The starting design is a 64-residue minibinder that lays one of its strands alongside a strand of its target, a DUF1876 domain-containing protein from Micromonospora.

Target sequence: MGKTWGVAVEYQGVPVEYPEDGSIDERVELASMTVDGESKTRITASVAAETEEQAREIGAAGIAELARSLRLPAEPVRVLVTD

Starting design: RRRLKRRLFNLFAEFLEDYDDYFVDESDFELYEDEESGIIKLSGTVYDKNGNPVPATLERYIRR

Predicted starting complex, target first:
């Protein structure tokens, strides 16, 4: 069994629609920050994987699917992995 | 309620670390809950390195 990793992906802007109650997986966190009129959104997921590289791939793919459904930009600003 | 505010403020501060130019203090923020949408909002003011106030908001989507 691999380790559990935190994978966060940041996007410019905010979601077009808010998720419905209970529609986001418990292992996923969605937060947006606005400072001086500039907004960013971070989606964080817990990923079980053996390596950091695997976690990044699995997490980024799953997060990208959610981000697309929320109409966030396709290109992320950055991707972070923590253990 | 205090733990929730602290958790959201810590998330906000983590977000802001990519922008080293801001000073933040938890006491300058207030926590709001929007029961209709299920969003918890942390809203307040940060200060740039010259001491100028800048409005800031963090919104977290909460499962209900």
């Amino acid at each position: 069994m691999g380790k559990t990793w935190g994978v966060a992906v940041e996007y410019q802007g905010v979601p077009v629609e808010y998720p419905e109650d209970g529609s986001i997986d418990e292992r996923v966190e969605l937060a947006s920050m606005t400072v001086d009129g500039e907004s960013k959104t971070r989606i964080t997921a817990s990923v079980a994987a053996e390596t950091e590289e695997q976690a990044r791939e699995i997490g980024a793919a799953g997060i990208a699917e959610l981000a697309r459904s929320l109409r966030l930009p396709a290109e992320p600003v950055r991707v972070l992995v923590t253990d | 309620r205090r733990r929730l505010k602290r958790r959201l403020f810590n998330l906000f501060a983590e977000f802001l670390e990519d922008y080293d130019d801001y000073f933040v203090d938890e006491s300058d923020f207030e926590l709001y809950e929007d029961e209709e949408s299920g969003i918890i909002k942390l809203s307040g003011t940060v200060y740039d390195k010259n001491g100028n106030p800048v409005p800031a908001t963090l919104e977290r989507y909460i499962r209900r």

Along the binder's third strand, P55, T57, E59 and Y61 form backbone hydrogen bonds with target D36, T34, S32 and L30, respectively. The binder's first helix and the following loop cover target M33 and V35 with hydrophobic side chains, while binder E14 and D18 form salt bridges with target R42 and R78. All structures and binding effects described here are predicted by computation, and none is measured in a laboratory.

Trial 1 makes the replacements Y19W and Y61P. Binder Y19, in the loop after the helix, touches target M33 and hydrogen-bonds to K40, while Y61 lies against target P19, I24 and L30. The result is a far better predicted binder and becomes the running best. W19 reaches target V35 as well as M33 and K40. P61 rests on target Y18 and L30 but loses the backbone bond, consistent with proline having no amide hydrogen. The larger indole plausibly covers more hydrophobic surface, though the two replacements cannot be credited separately.

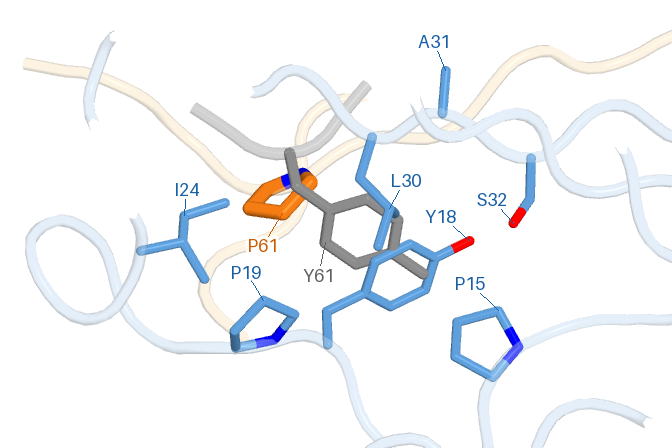
Y61P near target Y18, P19, I24 and L30, with the old side chain gray, the new one orange and target residues blue. Only one of the repeated predictions is pictured each time, with dashes for its possible hydrogen bonds; the text follows the consensus of the predictions, so the two can differ.

Trial 2 introduces V46W in the binder's second strand, where valine only grazes target V35. The modelled interaction gets much weaker. Tryptophan makes fuller contact with V35, but binder D18 loses a backbone hydrogen bond with target K40. The large ring may crowd its neighbours and displace the loop.

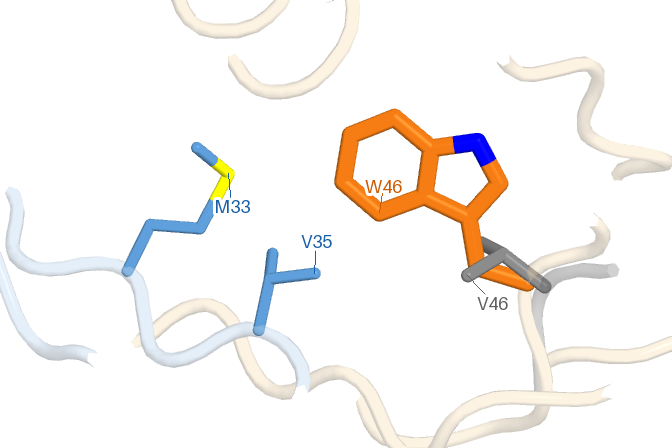
V46W beside target M33 and V35.

Trial 3 combines E59I and R63A. The side chain of binder E59 hydrogen-bonds to target Y18, and R63, in the tail, bonds to the backbone of target E26 and V28. The pair is predicted to be tolerated, without gain, and is not kept. I59 leans on Y18 and preserves the strand pairing, while A63 just brushes target D21. Either the lost hydrogen bonds matter little or the new packing offsets them.

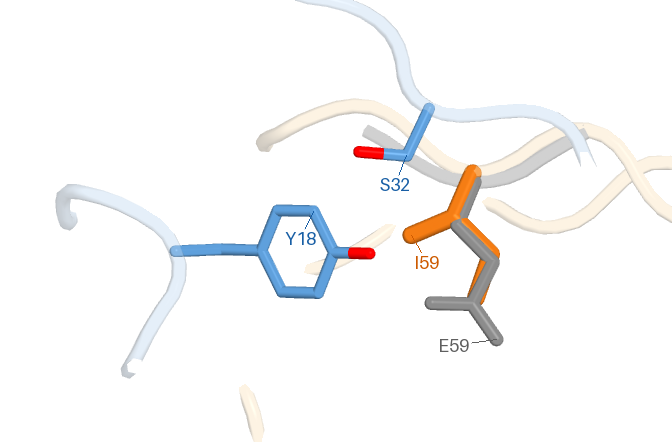
E59I with target Y18 and S32.

In trial 4, I39A shortens a second-strand residue lying against target Y18, and R64E reverses the charge of the terminal residue, which lightly touches target D21. This variant is expected to be a weaker binder. A39 still meets Y18 and E64 gains a backbone hydrogen bond with D21, but the bond between binder D18 and target K40 disappears. Thinner cover over Y18 or an extra acid near D21 could be responsible.

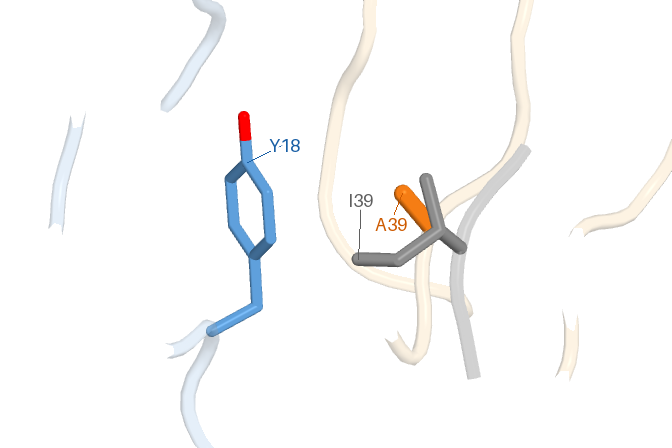
I39A next to target Y18.

Trial 5 changes the loop with D18N and Y22L. In the running best, D18 forms salt bridges with target R42 and R78, bonds to K40 and sits near the like-charged E10; binder Y22 covers target V35. The modelled interaction gets weaker. N18 hydrogen-bonds to R78 but cannot form salt bridges, and L22 scarcely reaches V35. Lost attraction, lost packing or both apparently outweigh any relief from repulsion by E10.

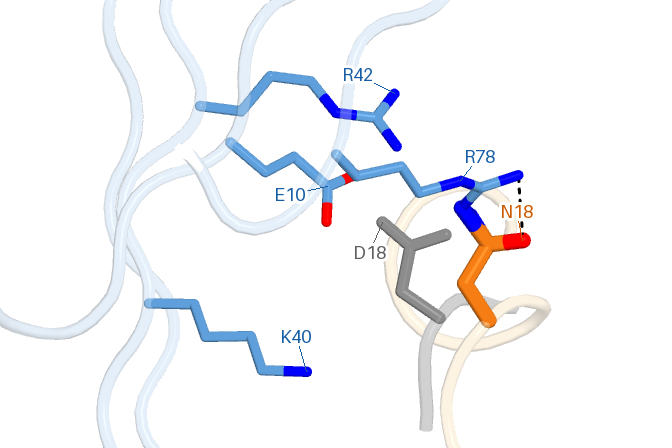
D18N among target E10, K40, R42 and R78.

Trial 6 tries E59D alone, shortening the side chain that hydrogen-bonds to target Y18. Predicted binding is essentially unchanged, and the running best stands. D59 loses that bond but keeps its backbone pairing with target S32, which suggests that the side-chain bond is dispensable.

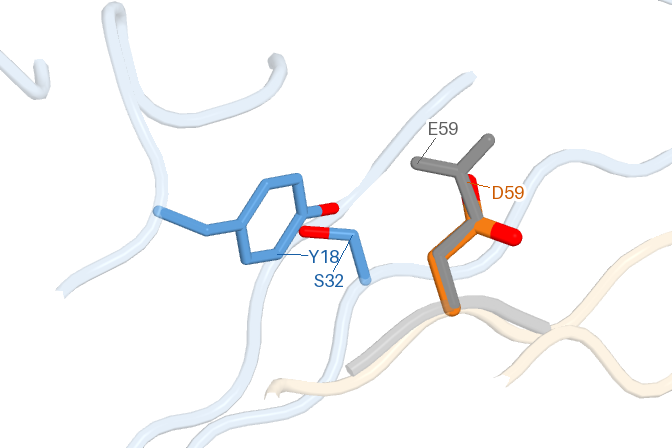
E59D with target Y18 and S32.

Trial 7 brings in P55Y and T57W, at strand positions whose backbones pair with target D36 and T34. The design is neither a better nor a poorer predicted binder and is set aside. Both pairings survive, W57 lies against T34, and binder A56 and L58 pick up target V35 and A31. These added contacts bring no evident benefit.

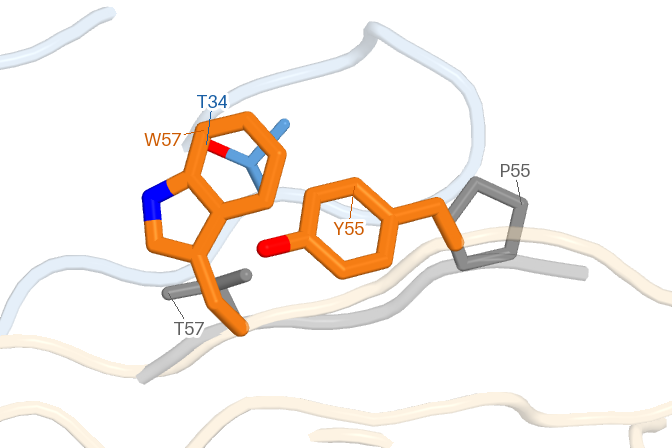
T57W and P55Y, shown with target T34.

Trial 8 makes the helix replacement F15M, where phenylalanine contacts target M33, K40, T41 and R42. The change is predicted to be advantageous and joins the running best. M15 retains M33, K40 and R42 and adds a backbone hydrogen bond with K40. Nearby, binder F12 gains contact with target V35, and E14 bonds with target R42 and R78, while D18 gives up its R42 bridge and its backbone bond with K40. Flexible methionine may let the helix settle more comfortably than a rigid ring does.

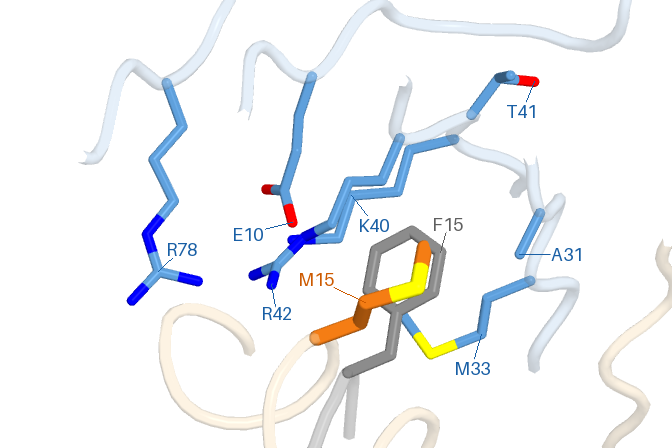
F15M with nearby target residues, including A31, M33, K40 and R42.

Trial 9 repeats E59D in this new background, where glutamate still hydrogen-bonds to target Y18. The replacement is again predicted to be tolerated and is not carried forward. As before, the Y18 bond goes and the backbone bond with target S32 stays.

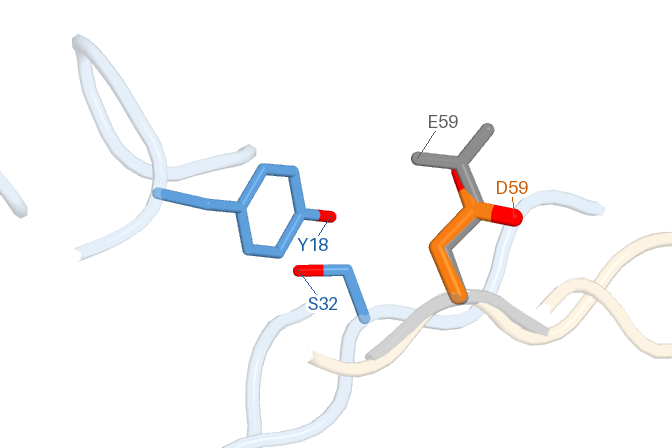
E59D beside target Y18 and S32.

Trial 10 pairs D18E with V46Y. Binder D18 now forms salt bridges with target K40 and R78, and V46 sits at the fringe of target V35. The outcome is a far poorer predicted binder. E18 keeps only the K40 bridge. Y46 presses on V35, while binder F12 and L16 lose their contacts with target V35 and M33, respectively. Together with trial 2, this suggests that an aromatic ring at position 46 disrupts neighbouring contacts, although D18E may contribute.

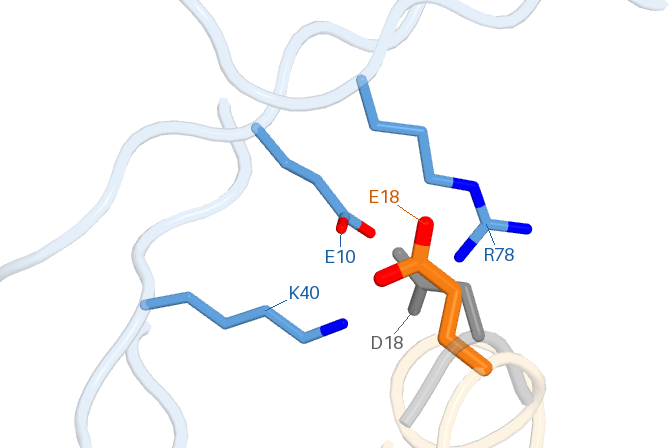
D18E among target E10, K40 and R78.

Trial 11 applies W19Y and E59H. Binder W19 spreads across target M33, V35, E38, S39 and K40, and E59 has its hydrogen bond to target Y18. A weaker binder is expected. Y19 reaches only M33 and K40, and H59 keeps just the backbone pairing. Since losing the Y18 bond is tolerated in other trials, the smaller ring at position 19 is the likelier cause.

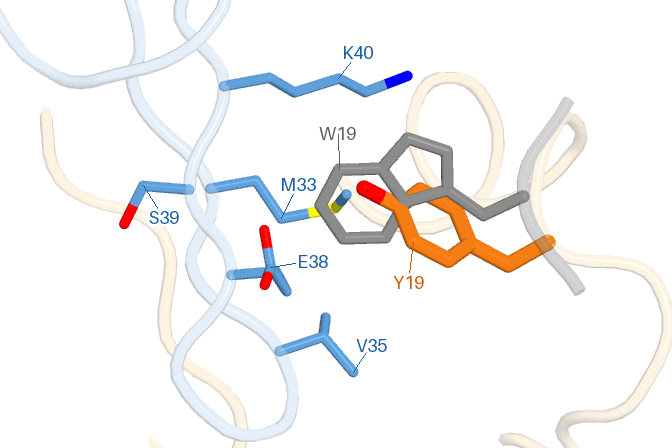
W19Y against target M33, V35, E38, S39 and K40.

Trial 12 uses E14Q to neutralize a helix residue that has a salt bridge with target R42 and a backbone hydrogen bond with R78. The modelled interaction holds about level, and the running best keeps E14. Q14 still hydrogen-bonds to R42, so a neutral polar partner seems sufficient here.

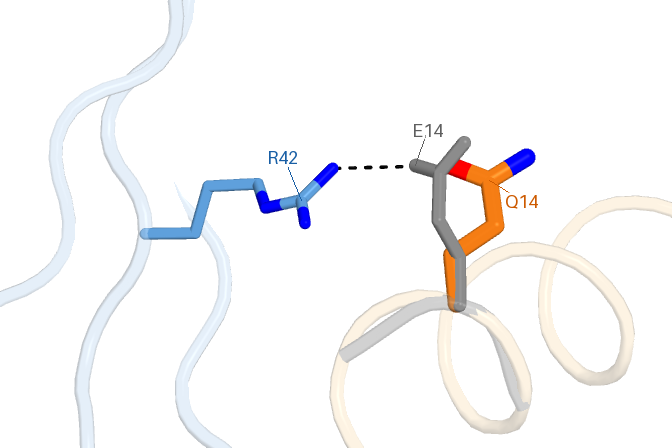
E14Q next to target R42.

Trial 13 combines W19R, at the loop position spanning target M33, V35 and E38 through K40, with I39W, at the strand position touching target Y18. Together they are predicted to be severely damaging. W39 contacts target Y18 and L30, but R19 finds no lasting partner, and binder D18 loses its bridge to target K40. Arginine is probably ill suited to a hydrophobic patch bordered by lysine, though the bulk of W39 could also play a part.

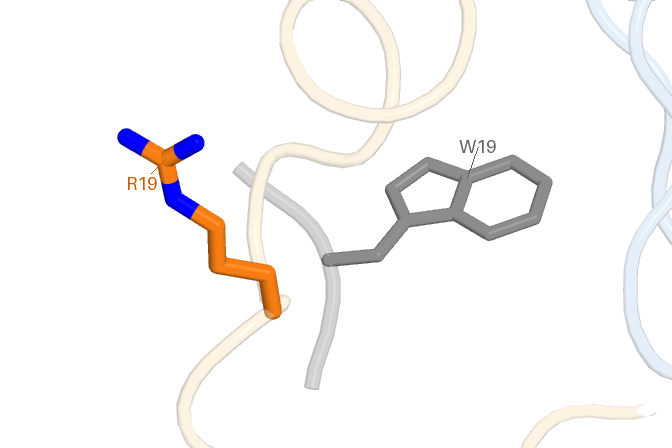
W19R, with the old binder superimposed on the new pose.

In trial 14, E14S replaces the partner of target R42, and W19Q replaces the ring over target M33 and V35. The variant is a poorer predicted binder. S14 still hydrogen-bonds to R42, whereas Q19 only skims target M33 and K40. Because the charge at position 14 appears dispensable in trial 12, the loss of the indole's broad surface is the more plausible explanation.

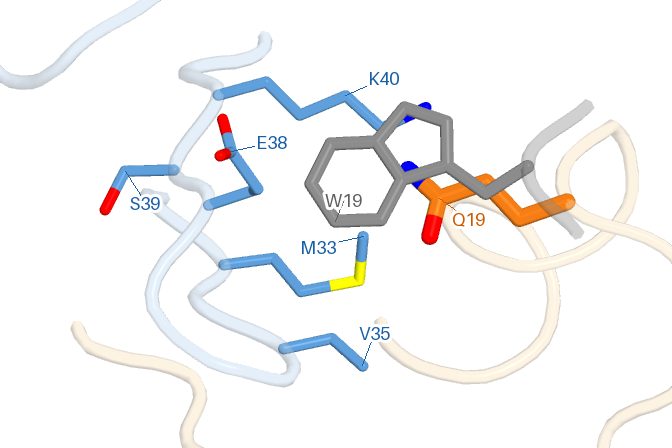
W19Q with target M33, V35, E38, S39 and K40.

Trial 15 alters adjacent loop residues with D18S and W19V. The aspartate bridges to target K40 and R78, and the tryptophan covers the patch around target M33 and V35. The modelled interaction gets weaker. Neither new residue keeps a consistent contact with the target, presumably because both are short and serine lacks the charge that attracts the basic side chains.

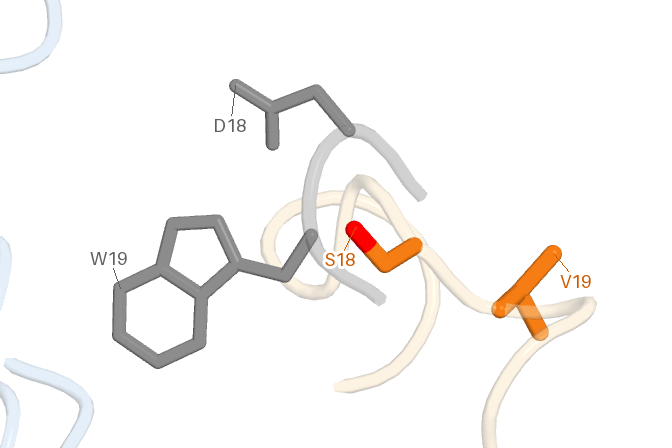
W19V and D18S, with the old binder overlaid on the new pose.

Trial 16 makes the replacements L31A, in the binder's first strand, and S37R, in the following loop. Neither original residue is in steady contact with the target. This design is expected to be a stronger binder and becomes the running best. Binder A31 stays off the interface, and R37 only brushes target Y18. Elsewhere, binder M15 gains contact with target A31 and E59 settles against Y18, while binder E14 and E17 lose bonds to target R78. The contacts do not clearly explain the gain.

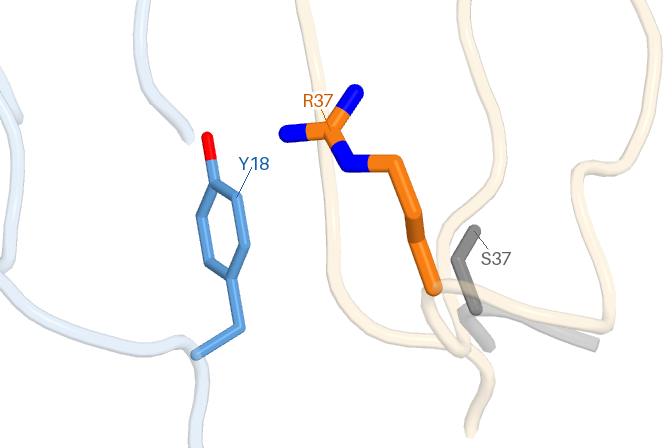
S37R near target Y18.

Trial 17 introduces L16Y in the helix and L58F in the third strand. Both leucines touch target M33, and L58 also meets target A31. The result is a much poorer predicted binder. Y16 reaches target M33 and V35, but F58 loses M33, binder M15 loses target K40, and the salt bridge from E14 to target R42 breaks. The rings may be too bulky for the space around M33 and so shift the helix.

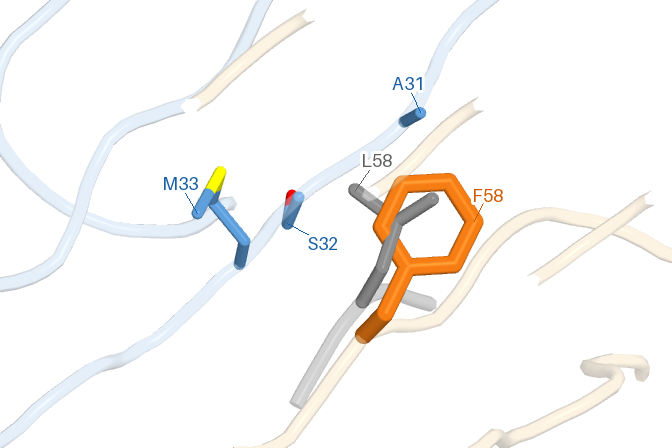
L58F beside target A31, S32 and M33.

Trial 18 changes only the helix leucine lying on target M33, with L16R. The replacement is predicted to be highly damaging. R16 hardly reaches M33, and binder D18 and W19 lose packing against target R78 and S39, respectively. A charged group in this hydrophobic cluster probably loosens the adjoining loop too.

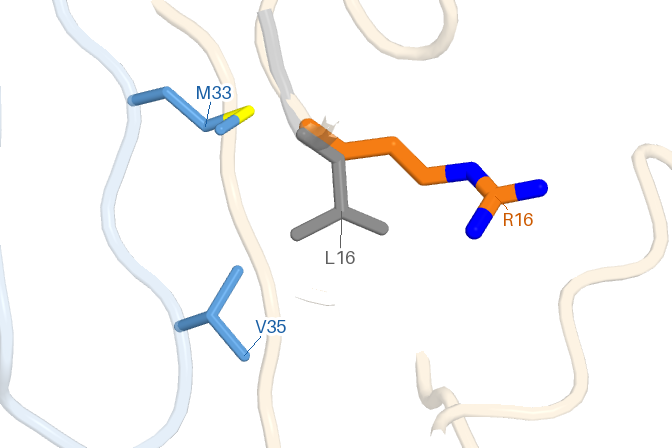
L16R near target M33 and V35.

Trial 19 tests E59T, where glutamate both lies against target Y18 and hydrogen-bonds to it. Predicted binding stays about the same, so E59 remains. Threonine touches Y18 and keeps the backbone bond with target S32, again suggesting that the backbone matters most at this position.

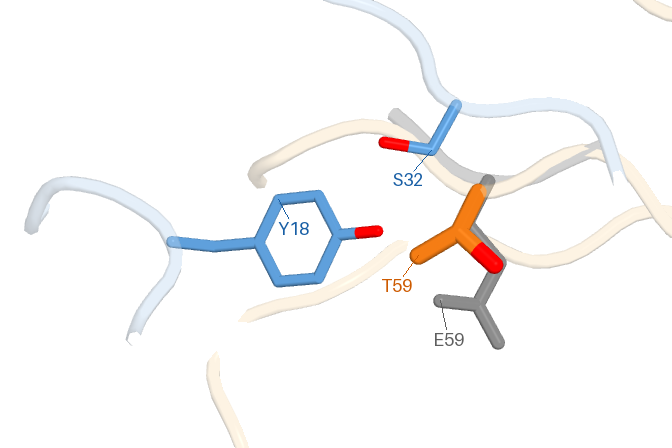
E59T with target Y18 and S32.

The best design overall comes from trial 16. It carries F15M, Y19W, L31A, S37R and Y61P, has a confidently modelled interface, and is a far better predicted binder than the starting design.

Final design: RRRLKRRLFNLFAEMLEDWDDYFVDESDFEAYEDEERGIIKLSGTVYDKNGNPVPATLERPIRR

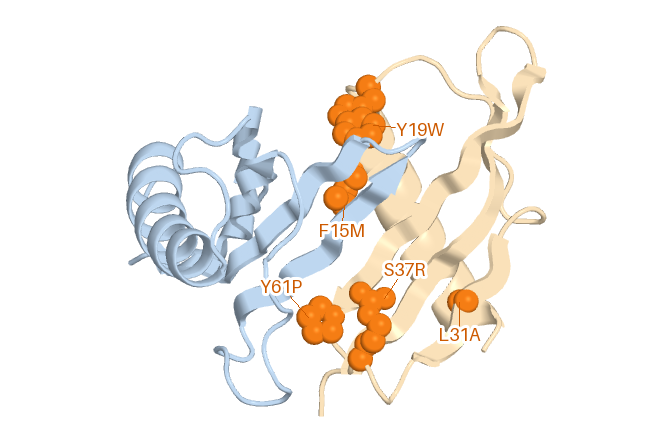
The whole final complex, with the target pale blue, the binder pale orange and side chains that differ from the start as orange spheres.

For this target, the predictions favor a binder that pairs its backbone with target S32, T34 and D36 and fits hydrophobic side chains closely around target M33 and V35. Binder positions 55, 57 and 59 supply the pairing and accept varied side chains, and proline at 61 fits beside target Y18 and L30. The hydrophobic cover comes from binder F12, M15, L16, W19, Y22 and L58. Methionine is favored over phenylalanine at 15, and tryptophan is the preferred residue tried at 19, although that position is only ever changed alongside another.

At the polar edge, the predictions favor keeping binder D18 near target K40 and R78, again on evidence from paired replacements, while either glutamate or glutamine at 14 serves target R42. They argue against aromatic bulk at binder position 46, enlarging 16 and 58 together, arginine at 16 or 19, and smaller side chains at 19. A larger residue that gains a contact of its own can still lower predicted binding when its neighbours lose theirs.